The binder, an antibody Fv, covers a patch of strand and loop on a DUF2188 domain-containing protein from Bacillales. The patch offers exposed backbone, acidic side chains and several hydrophobic ones. All structures and binding effects here come from calculation, not experiment.

Target sequence: MKTFSVVPDANETSWYVKLEDVAPEEVYGSKDDALSAAEQMAKENTPSKVEIRDKDDNIQEEKRF

Starting Fv: VH: QVQLVQSGAEVKKPGSSVKVSCKASGGSVRNLVISWVRQAPGQGLEWMGWILPAFGSTNYAQKFQGRVIITADESSNTAYMELNSLKSEDTAVYYCAKDLSERLSPGRYRLNPAFDIWGQGTMVTVSS VL: DIVLTQTPLSLPVSLGDQASISCRSSQSLLKYNNENRLHWYLQKPGQSPKLLIYKASNRFSGVPDRFSGSGSGTDFTLKISRVEAEDLGVYFCSQGGDFFRTTFGAGTKLELK

In silico complex, binder last:
Amino acid sequence: MKTFSVVPDANETSWYVKLEDVAPEEVYGSKDDALSAAEQMAKENTPSKVEIRDKDDNIQEEKRF
Amino acid sequence: QVQLVQSGAEVKKPGSSVKVSCKASGGSVRNLVISWVRQAPGQGLEWMGWILPAFGSTNYAQKFQGRVIITADESSNTAYMELNSLKSEDTAVYYCAKDLSERLSPGRYRLNPAFDIWGQGTMVTVSS
Amino acid sequence: DIVLTQTPLSLPVSLGDQASISCRSSQSLLKYNNENRLHWYLQKPGQSPKLLIYKASNRFSGVPDRFSGSGSGTDFTLKISRVEAEDLGVYFCSQGGDFFRTTFGAGTKLELK
Repeated sequence: MKTFSVVPDANETSWYVKLEDVAPEEVYGSKDDALSAAEQMAKENTPSKVEIRDKDDNIQEEKRF
Repeated sequence: QVQLVQSGAEVKKPGSSVKVSCKASGGSVRNLVISWVRQAPGQGLEWMGWILPAFGSTNYAQKFQGRVIITADESSNTAYMELNSLKSEDTAVYYCAKDLSERLSPGRYRLNPAFDIWGQGTMVTVSS
Repeated sequence: DIVLTQTPLSLPVSLGDQASISCRSSQSLLKYNNENRLHWYLQKPGQSPKLLIYKASNRFSGVPDRFSGSGSGTDFTLKISRVEAEDLGVYFCSQGGDFFRTTFGAGTKLELK
């Protein structure tokens, strides 16, 4: 199962989509844009999940695909 | 063709602060990702942090967290690096640089931290 | 932070020699699409660094083809097939993983014997 994570920067001014332990390649100006991108990637790579994390790296939400 | 021109050399006392400017031309600073890198005399390169002006986002190296402030002003097309609580070991040439990151859409960048355009460097000397 | 170890720290050469510089990373720099986030720069005396190679093996615009980069994961090499006088200076590798938290190798000084 592949795990995608939506992760904010410390000031919550940008969001990243992290794939497993791979460093983020793209950065997004809104949480919604990052989440939409993560869900699209997850749908193309089932079985997968999307985790939404806060600035302290705690999982807030999770969705499976 | 983006060019980056930095402010002039500075001499500072320990405990003070310095603010170095980096003026962009040939493109808008809003569309760039700007890093600051320093080099102590005879030493290697040390990355300090970056700014993504379009999002107002910054990321600082752990060593400088709490002492460095990187900003950008779109109206003057200039990025700034301020380093506080200066020590003698902060004596270095300070560079600004842009990288190969691409703006894919207004809210999305593909990041690529390979520094293709560098400013000329600003010598900051900290002496008691 | 990811540590980059360059060897050698000093590389004396004669003009026309082949030169080879190593950069080893404390963690893999390989991305899911087979890209390595490892870059090479040359800094000549009194100048700002200049980008030579990005993503391990891509020559930046204007860089002569005598420069080549290779390697993947943790072990990377910069090669110069025939050293010219303009190639003398300090070579740095860099990585930009962990949310673009760049680190540099300590540098390799390419100098005349």

HC and LC mark the binder's heavy and light chains, each numbered sequentially, and unmarked residues belong to the target. At the start, HC G107, Y109 and L111 in CDR-H3 make backbone hydrogen bonds with G29, V27 and E25, much like an added strand. Each design is built on and compared with the incumbent, the best so far.

The first design combines HC N31D, HC S57T and LC Y32D, and is predicted to bind better. In CDR-H2, threonine keeps serine's hydrogen bonds to T13 and S14 while adding packing against S14. In CDR-L1, the aspartate rests against V22, whereas the tyrosine met L19. HC 31 has no lasting contact in either form. Elsewhere, HC L104 reaches E26 and LC F99 reaches A23. The credit can't be divided, and all three edits carry forward.

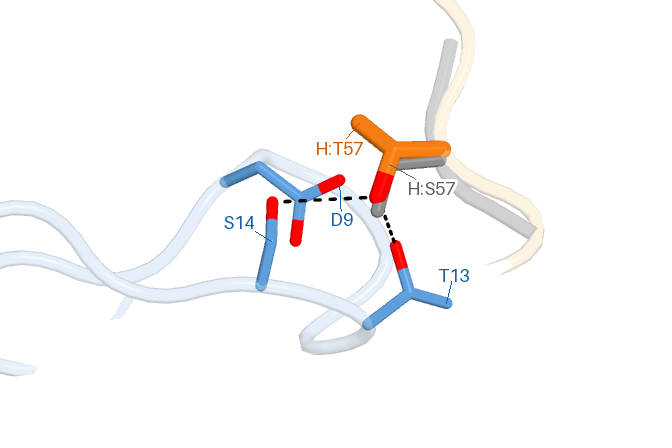
HC S57T beside D9, T13 and S14, with the old side chain gray, the new one orange and target residues blue. Throughout, dashed lines are the polar contacts of just the one model drawn; the text follows the consensus of the predictions, so the two can differ.

With HC G56V in CDR-H2, the predicted effect is negative. Glycine and valine both only graze T13, and LC F99 loses A23. Perhaps the loop needs glycine's backbone freedom, so the glycine stays.

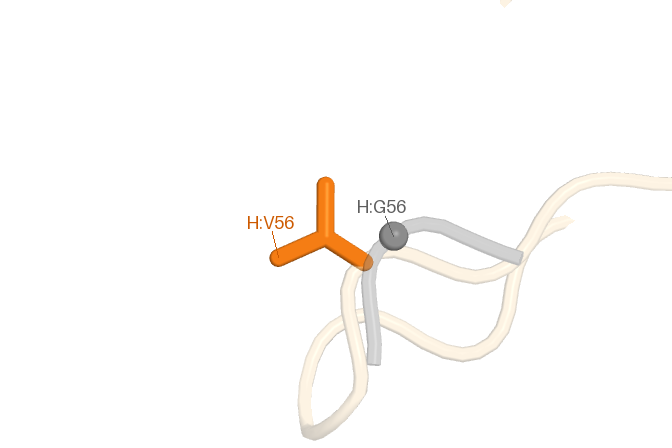
HC G56V, with no target residue near enough to draw.

HC L104N in CDR-H3 is predicted to bind worse. Leucine's packing against E26 becomes a hydrogen bond, and HC R110 gains a salt bridge to E25, but LC F100 loses P24. The new polar contacts may not repay the cost of shedding water. Leucine is retained.

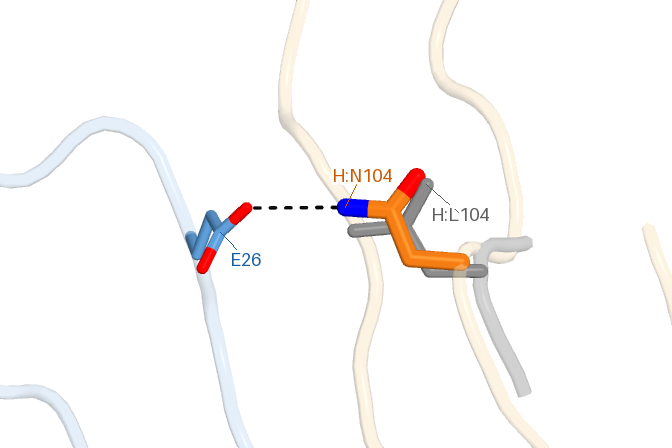
HC L104N next to E26.

For HC G107Y, the predicted effect is negative. The backbone bond to G29 survives, but the ring finds no partner. HC R110 gains contact with E26, while HC L104 loses it and LC F99 loses A23. The bulk may shift the fit, and the incumbent stands.

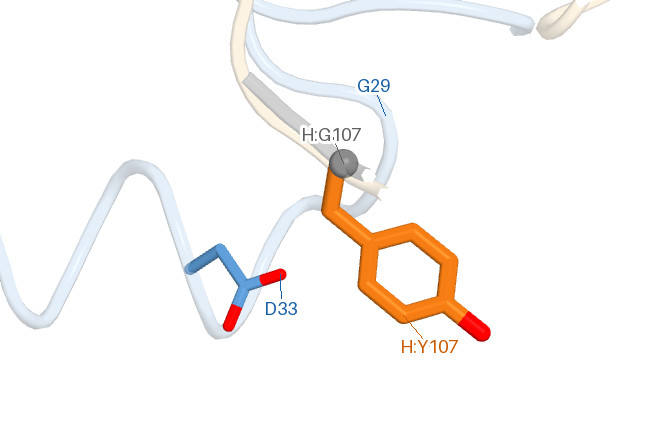
HC G107Y with G29 and D33.

HC P113N, also in CDR-H3, is predicted to bind better and becomes the incumbent. Neither residue holds a contact with the target. However, HC L52 now meets V27, HC R108 hydrogen-bonds to Y28 and HC R110 leans on E26, although LC N33 loses its bond to E25. Removing proline's backbone constraint plausibly lets the loop settle differently.

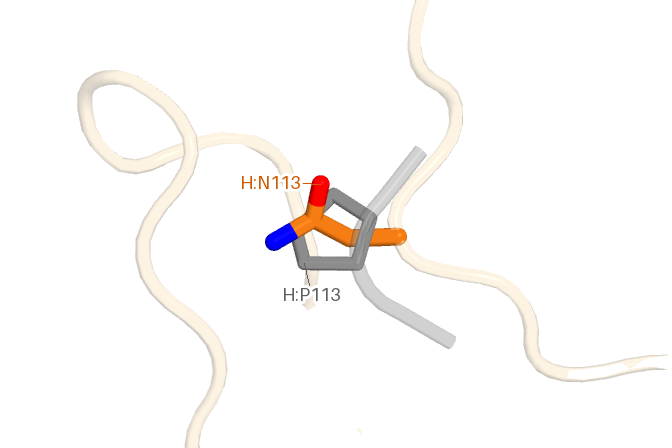
HC P113N, with no target residue within drawing range.

Together, HC L104Y, HC L111M and LC G97S are predicted to bind far worse, and are dropped. Tyrosine still lies against E26, methionine keeps the E25 backbone bond and V27 packing, and serine skims A23 as glycine did. Only the HC R108 bond to Y28 disappears, so the contacts hardly explain a loss this large.

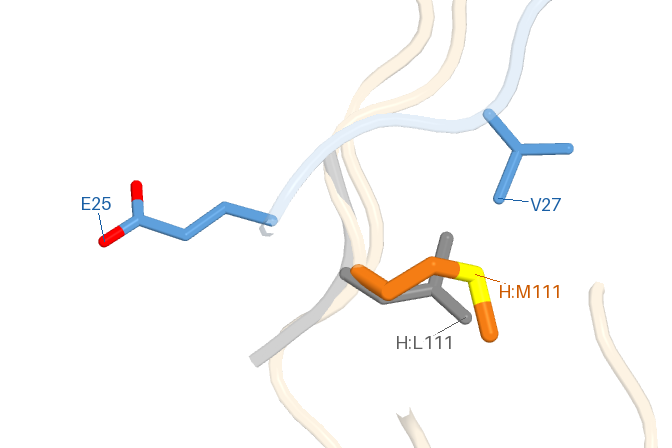
HC L111M alongside E25 and V27.

The combination of HC F55S, LC G97I and LC F99W has a strongly negative predicted effect. The complex can no longer be modelled reliably, so the new contacts are unknown. In the incumbent, which stays, HC F55 covers V27, Y28 and G29, LC F99 covers Y16, K18, A23 and P24, and LC G97 sits just by A23. Shrinking one ring or crowding the other could each be costly.

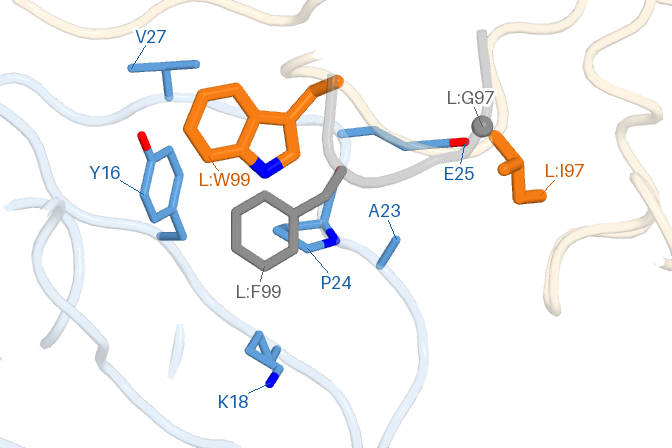
LC F99W and G97I, laid onto the earlier pose, near Y16, K18, A23, P24, E25 and V27.

HC G107I is predicted to bind far worse and is discarded. It keeps the G29 backbone bond and adds packing against D33 in the helix. A branched hydrophobic group beside a carboxylate may displace water while offering no hydrogen bond in return.

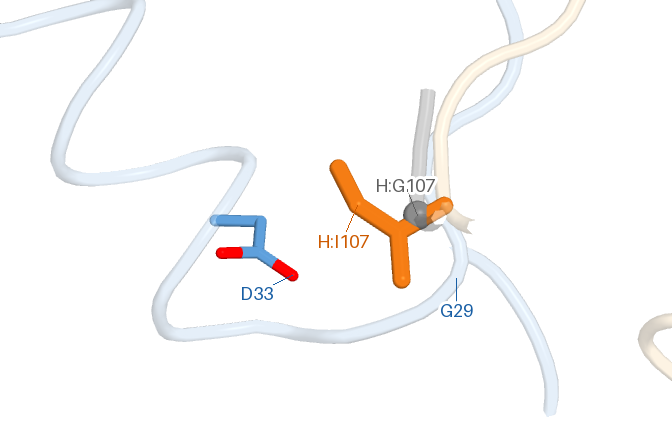
HC G107I with G29 and D33.

For HC F55T alone, the predicted effect is strongly negative, and the binder's placement becomes uncertain. Threonine is probably too small and polar to replace a ring lying across V27, Y28 and G29. That fits the earlier design containing serine here, and phenylalanine stays.

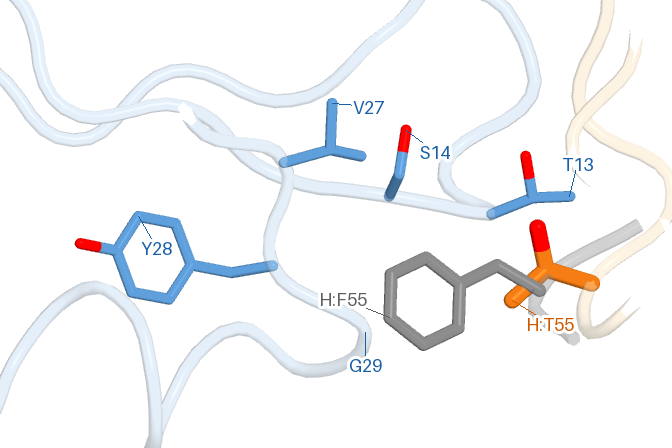
HC F55T, laid onto the earlier pose, near T13, S14, V27, Y28 and G29.

A design with HC R108Q, HC Y109F and LC F100H is predicted to bind far worse. Glutamine keeps the Y28 contacts but turns the E26 salt bridge into a neutral hydrogen bond. Phenylalanine at HC 109 preserves the backbone bond to V27. In CDR-L3, histidine bonds to the P24 backbone and still meets P24 and E25, but gives up Y16, E26 and V27. Lost charge pairing and lost hydrophobic cover are both plausible causes, and none of these edits is kept.

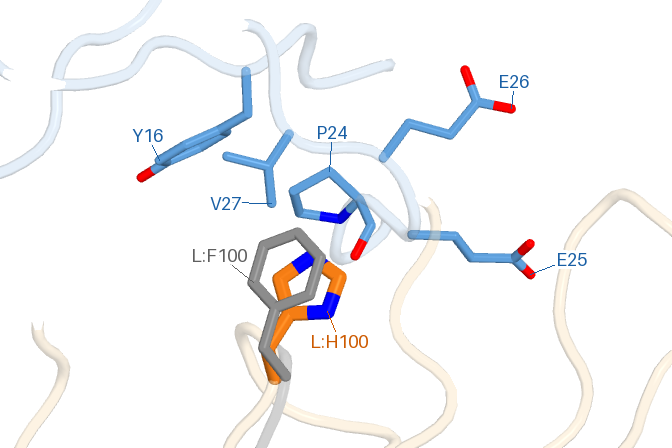
LC F100H among Y16, P24, E25, E26 and V27.

HC G107N is predicted to bind about the same, so the incumbent remains. Asparagine keeps the G29 backbone bond, nestles against that residue and hydrogen-bonds to D33. Compared with tyrosine and isoleucine, a compact polar side chain seems tolerable beside this acid, though it brings no clear gain.

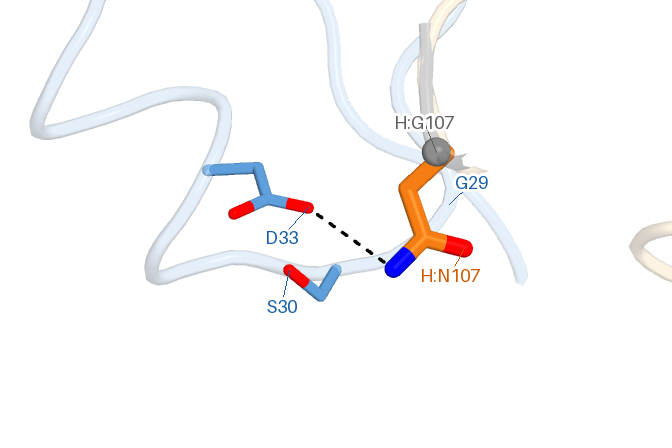
HC G107N with G29, S30 and D33.

With HC L52E in CDR-H2, the predicted effect is strongly negative, and no dependable binding mode emerges. The leucine, which is retained, lies against V27. Glutamate would likely put a charge against that nonpolar side chain, on an already acidic surface.

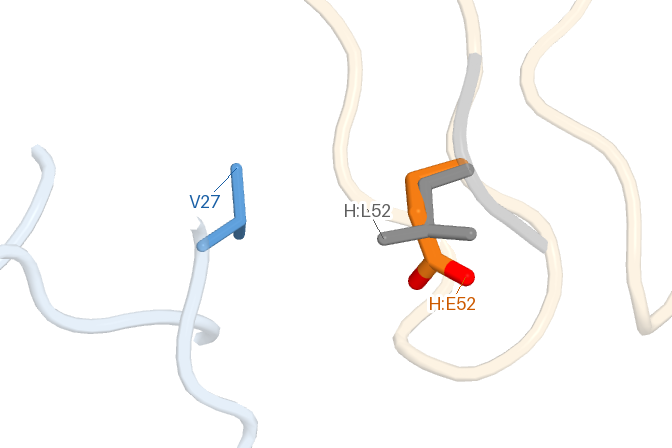
HC L52E, laid onto the earlier pose, beside V27.

HC L111K, LC K31R and LC F99N together are predicted to bind far worse. Lysine keeps leucine's contacts with E25 and V27. Arginine trades a hydrogen bond to the A23 backbone for a salt bridge with E25. Asparagine loses the ring's contact with Y16 and K18, and only brushes A23 and P24. That lost packing is the most visible suspect, though it isn't isolated. The set is dropped.

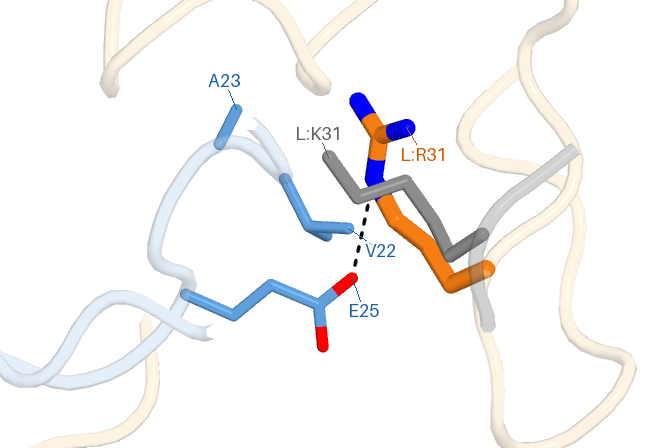
LC K31R near V22, A23 and E25.

LC K31G in CDR-L1 is predicted to bind better and takes over as the incumbent. The lysine bonded to the A23 backbone and lay along E25, while glycine only skirts V22. Its neighbours appear to use the vacated room: LC R37 bonds to the A23 backbone, LC N33 bonds to E25, and LC K55 forms a salt bridge with E25. The gain comes despite losing HC L52's contact with V27 and HC R108's bond to Y28.

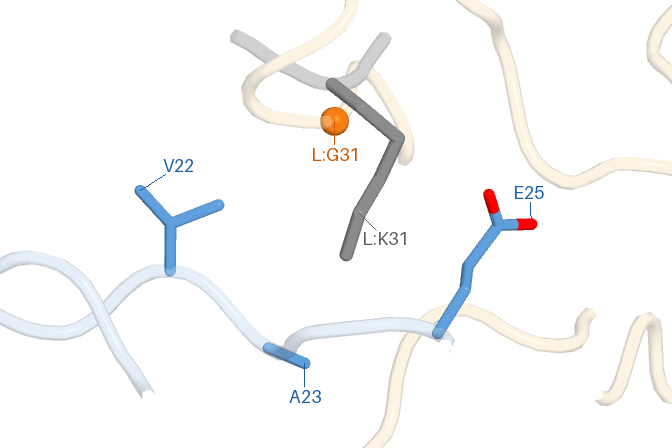
LC K31G near V22, A23 and E25.

For HC N112L, LC R37K and LC F99I, the predicted effect is strongly negative. HC 112 loses its faint touch on E25. Lysine keeps arginine's E25 salt bridge but not its A23 backbone bond. Isoleucine meets only E25, where the ring spanned Y16, K18, V22, A23 and P24. LC N33 and LC K55 also let go of E25. The light chain's hold appears to loosen broadly, with no single edit identifiable as the cause, and the incumbent stays.

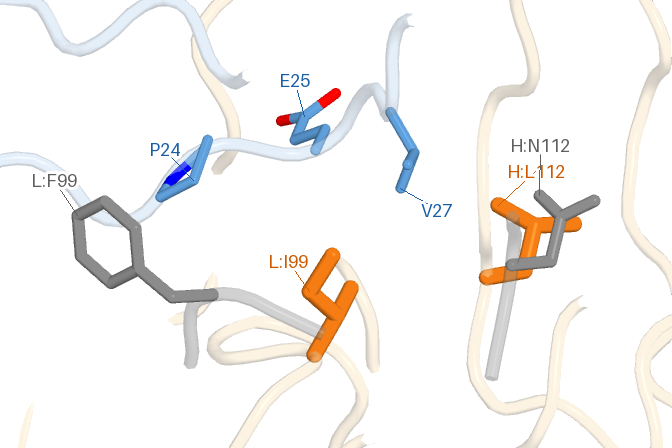
LC F99I and HC N112L near P24, E25 and V27, with the old binder laid onto the new pose.

The best design overall carries HC N31D, S57T and P113N with LC K31G and Y32D. It is predicted to bind far better than the start, with a confidently modelled interface.

Final Fv: VH: QVQLVQSGAEVKKPGSSVKVSCKASGGSVRDLVISWVRQAPGQGLEWMGWILPAFGTTNYAQKFQGRVIITADESSNTAYMELNSLKSEDTAVYYCAKDLSERLSPGRYRLNNAFDIWGQGTMVTVSS VL: DIVLTQTPLSLPVSLGDQASISCRSSQSLLGDNNENRLHWYLQKPGQSPKLLIYKASNRFSGVPDRFSGSGSGTDFTLKISRVEAEDLGVYFCSQGGDFFRTTFGAGTKLELK

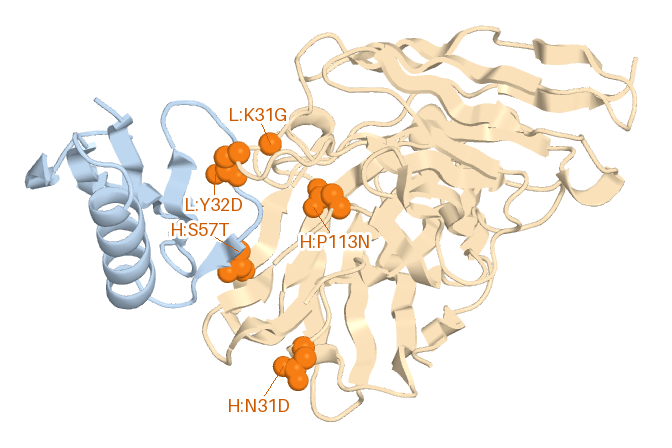
The final complex, with the target pale blue, the binder pale orange and side chains that differ from the start as orange spheres.

For this target, the predictions favor backbone pairing of HC 107, 109 and 111 with G29, V27 and E25, flanked by aromatic rings. HC F55 covers V27 to G29, while LC F99 and F100 cover Y16 and the stretch around P24, though the case for those two rests on combined edits. E25 and E26 are met by well-placed positive partners in LC R37, LC K55 and HC R108, and HC 57 offers a hydroxyl to T13 and S14. Leucine is favored at HC 52 and 104, glycine at HC 56 and LC 31, asparagine over proline at HC 113, and glycine or asparagine at HC 107.

The predictions argue against shrinking the rings, putting an acid beside V27, or placing hydrophobic bulk near D33. They also caution against judging an edit by its own contacts, since added hydrogen bonds need not help and removing a side chain can let its neighbours fit better.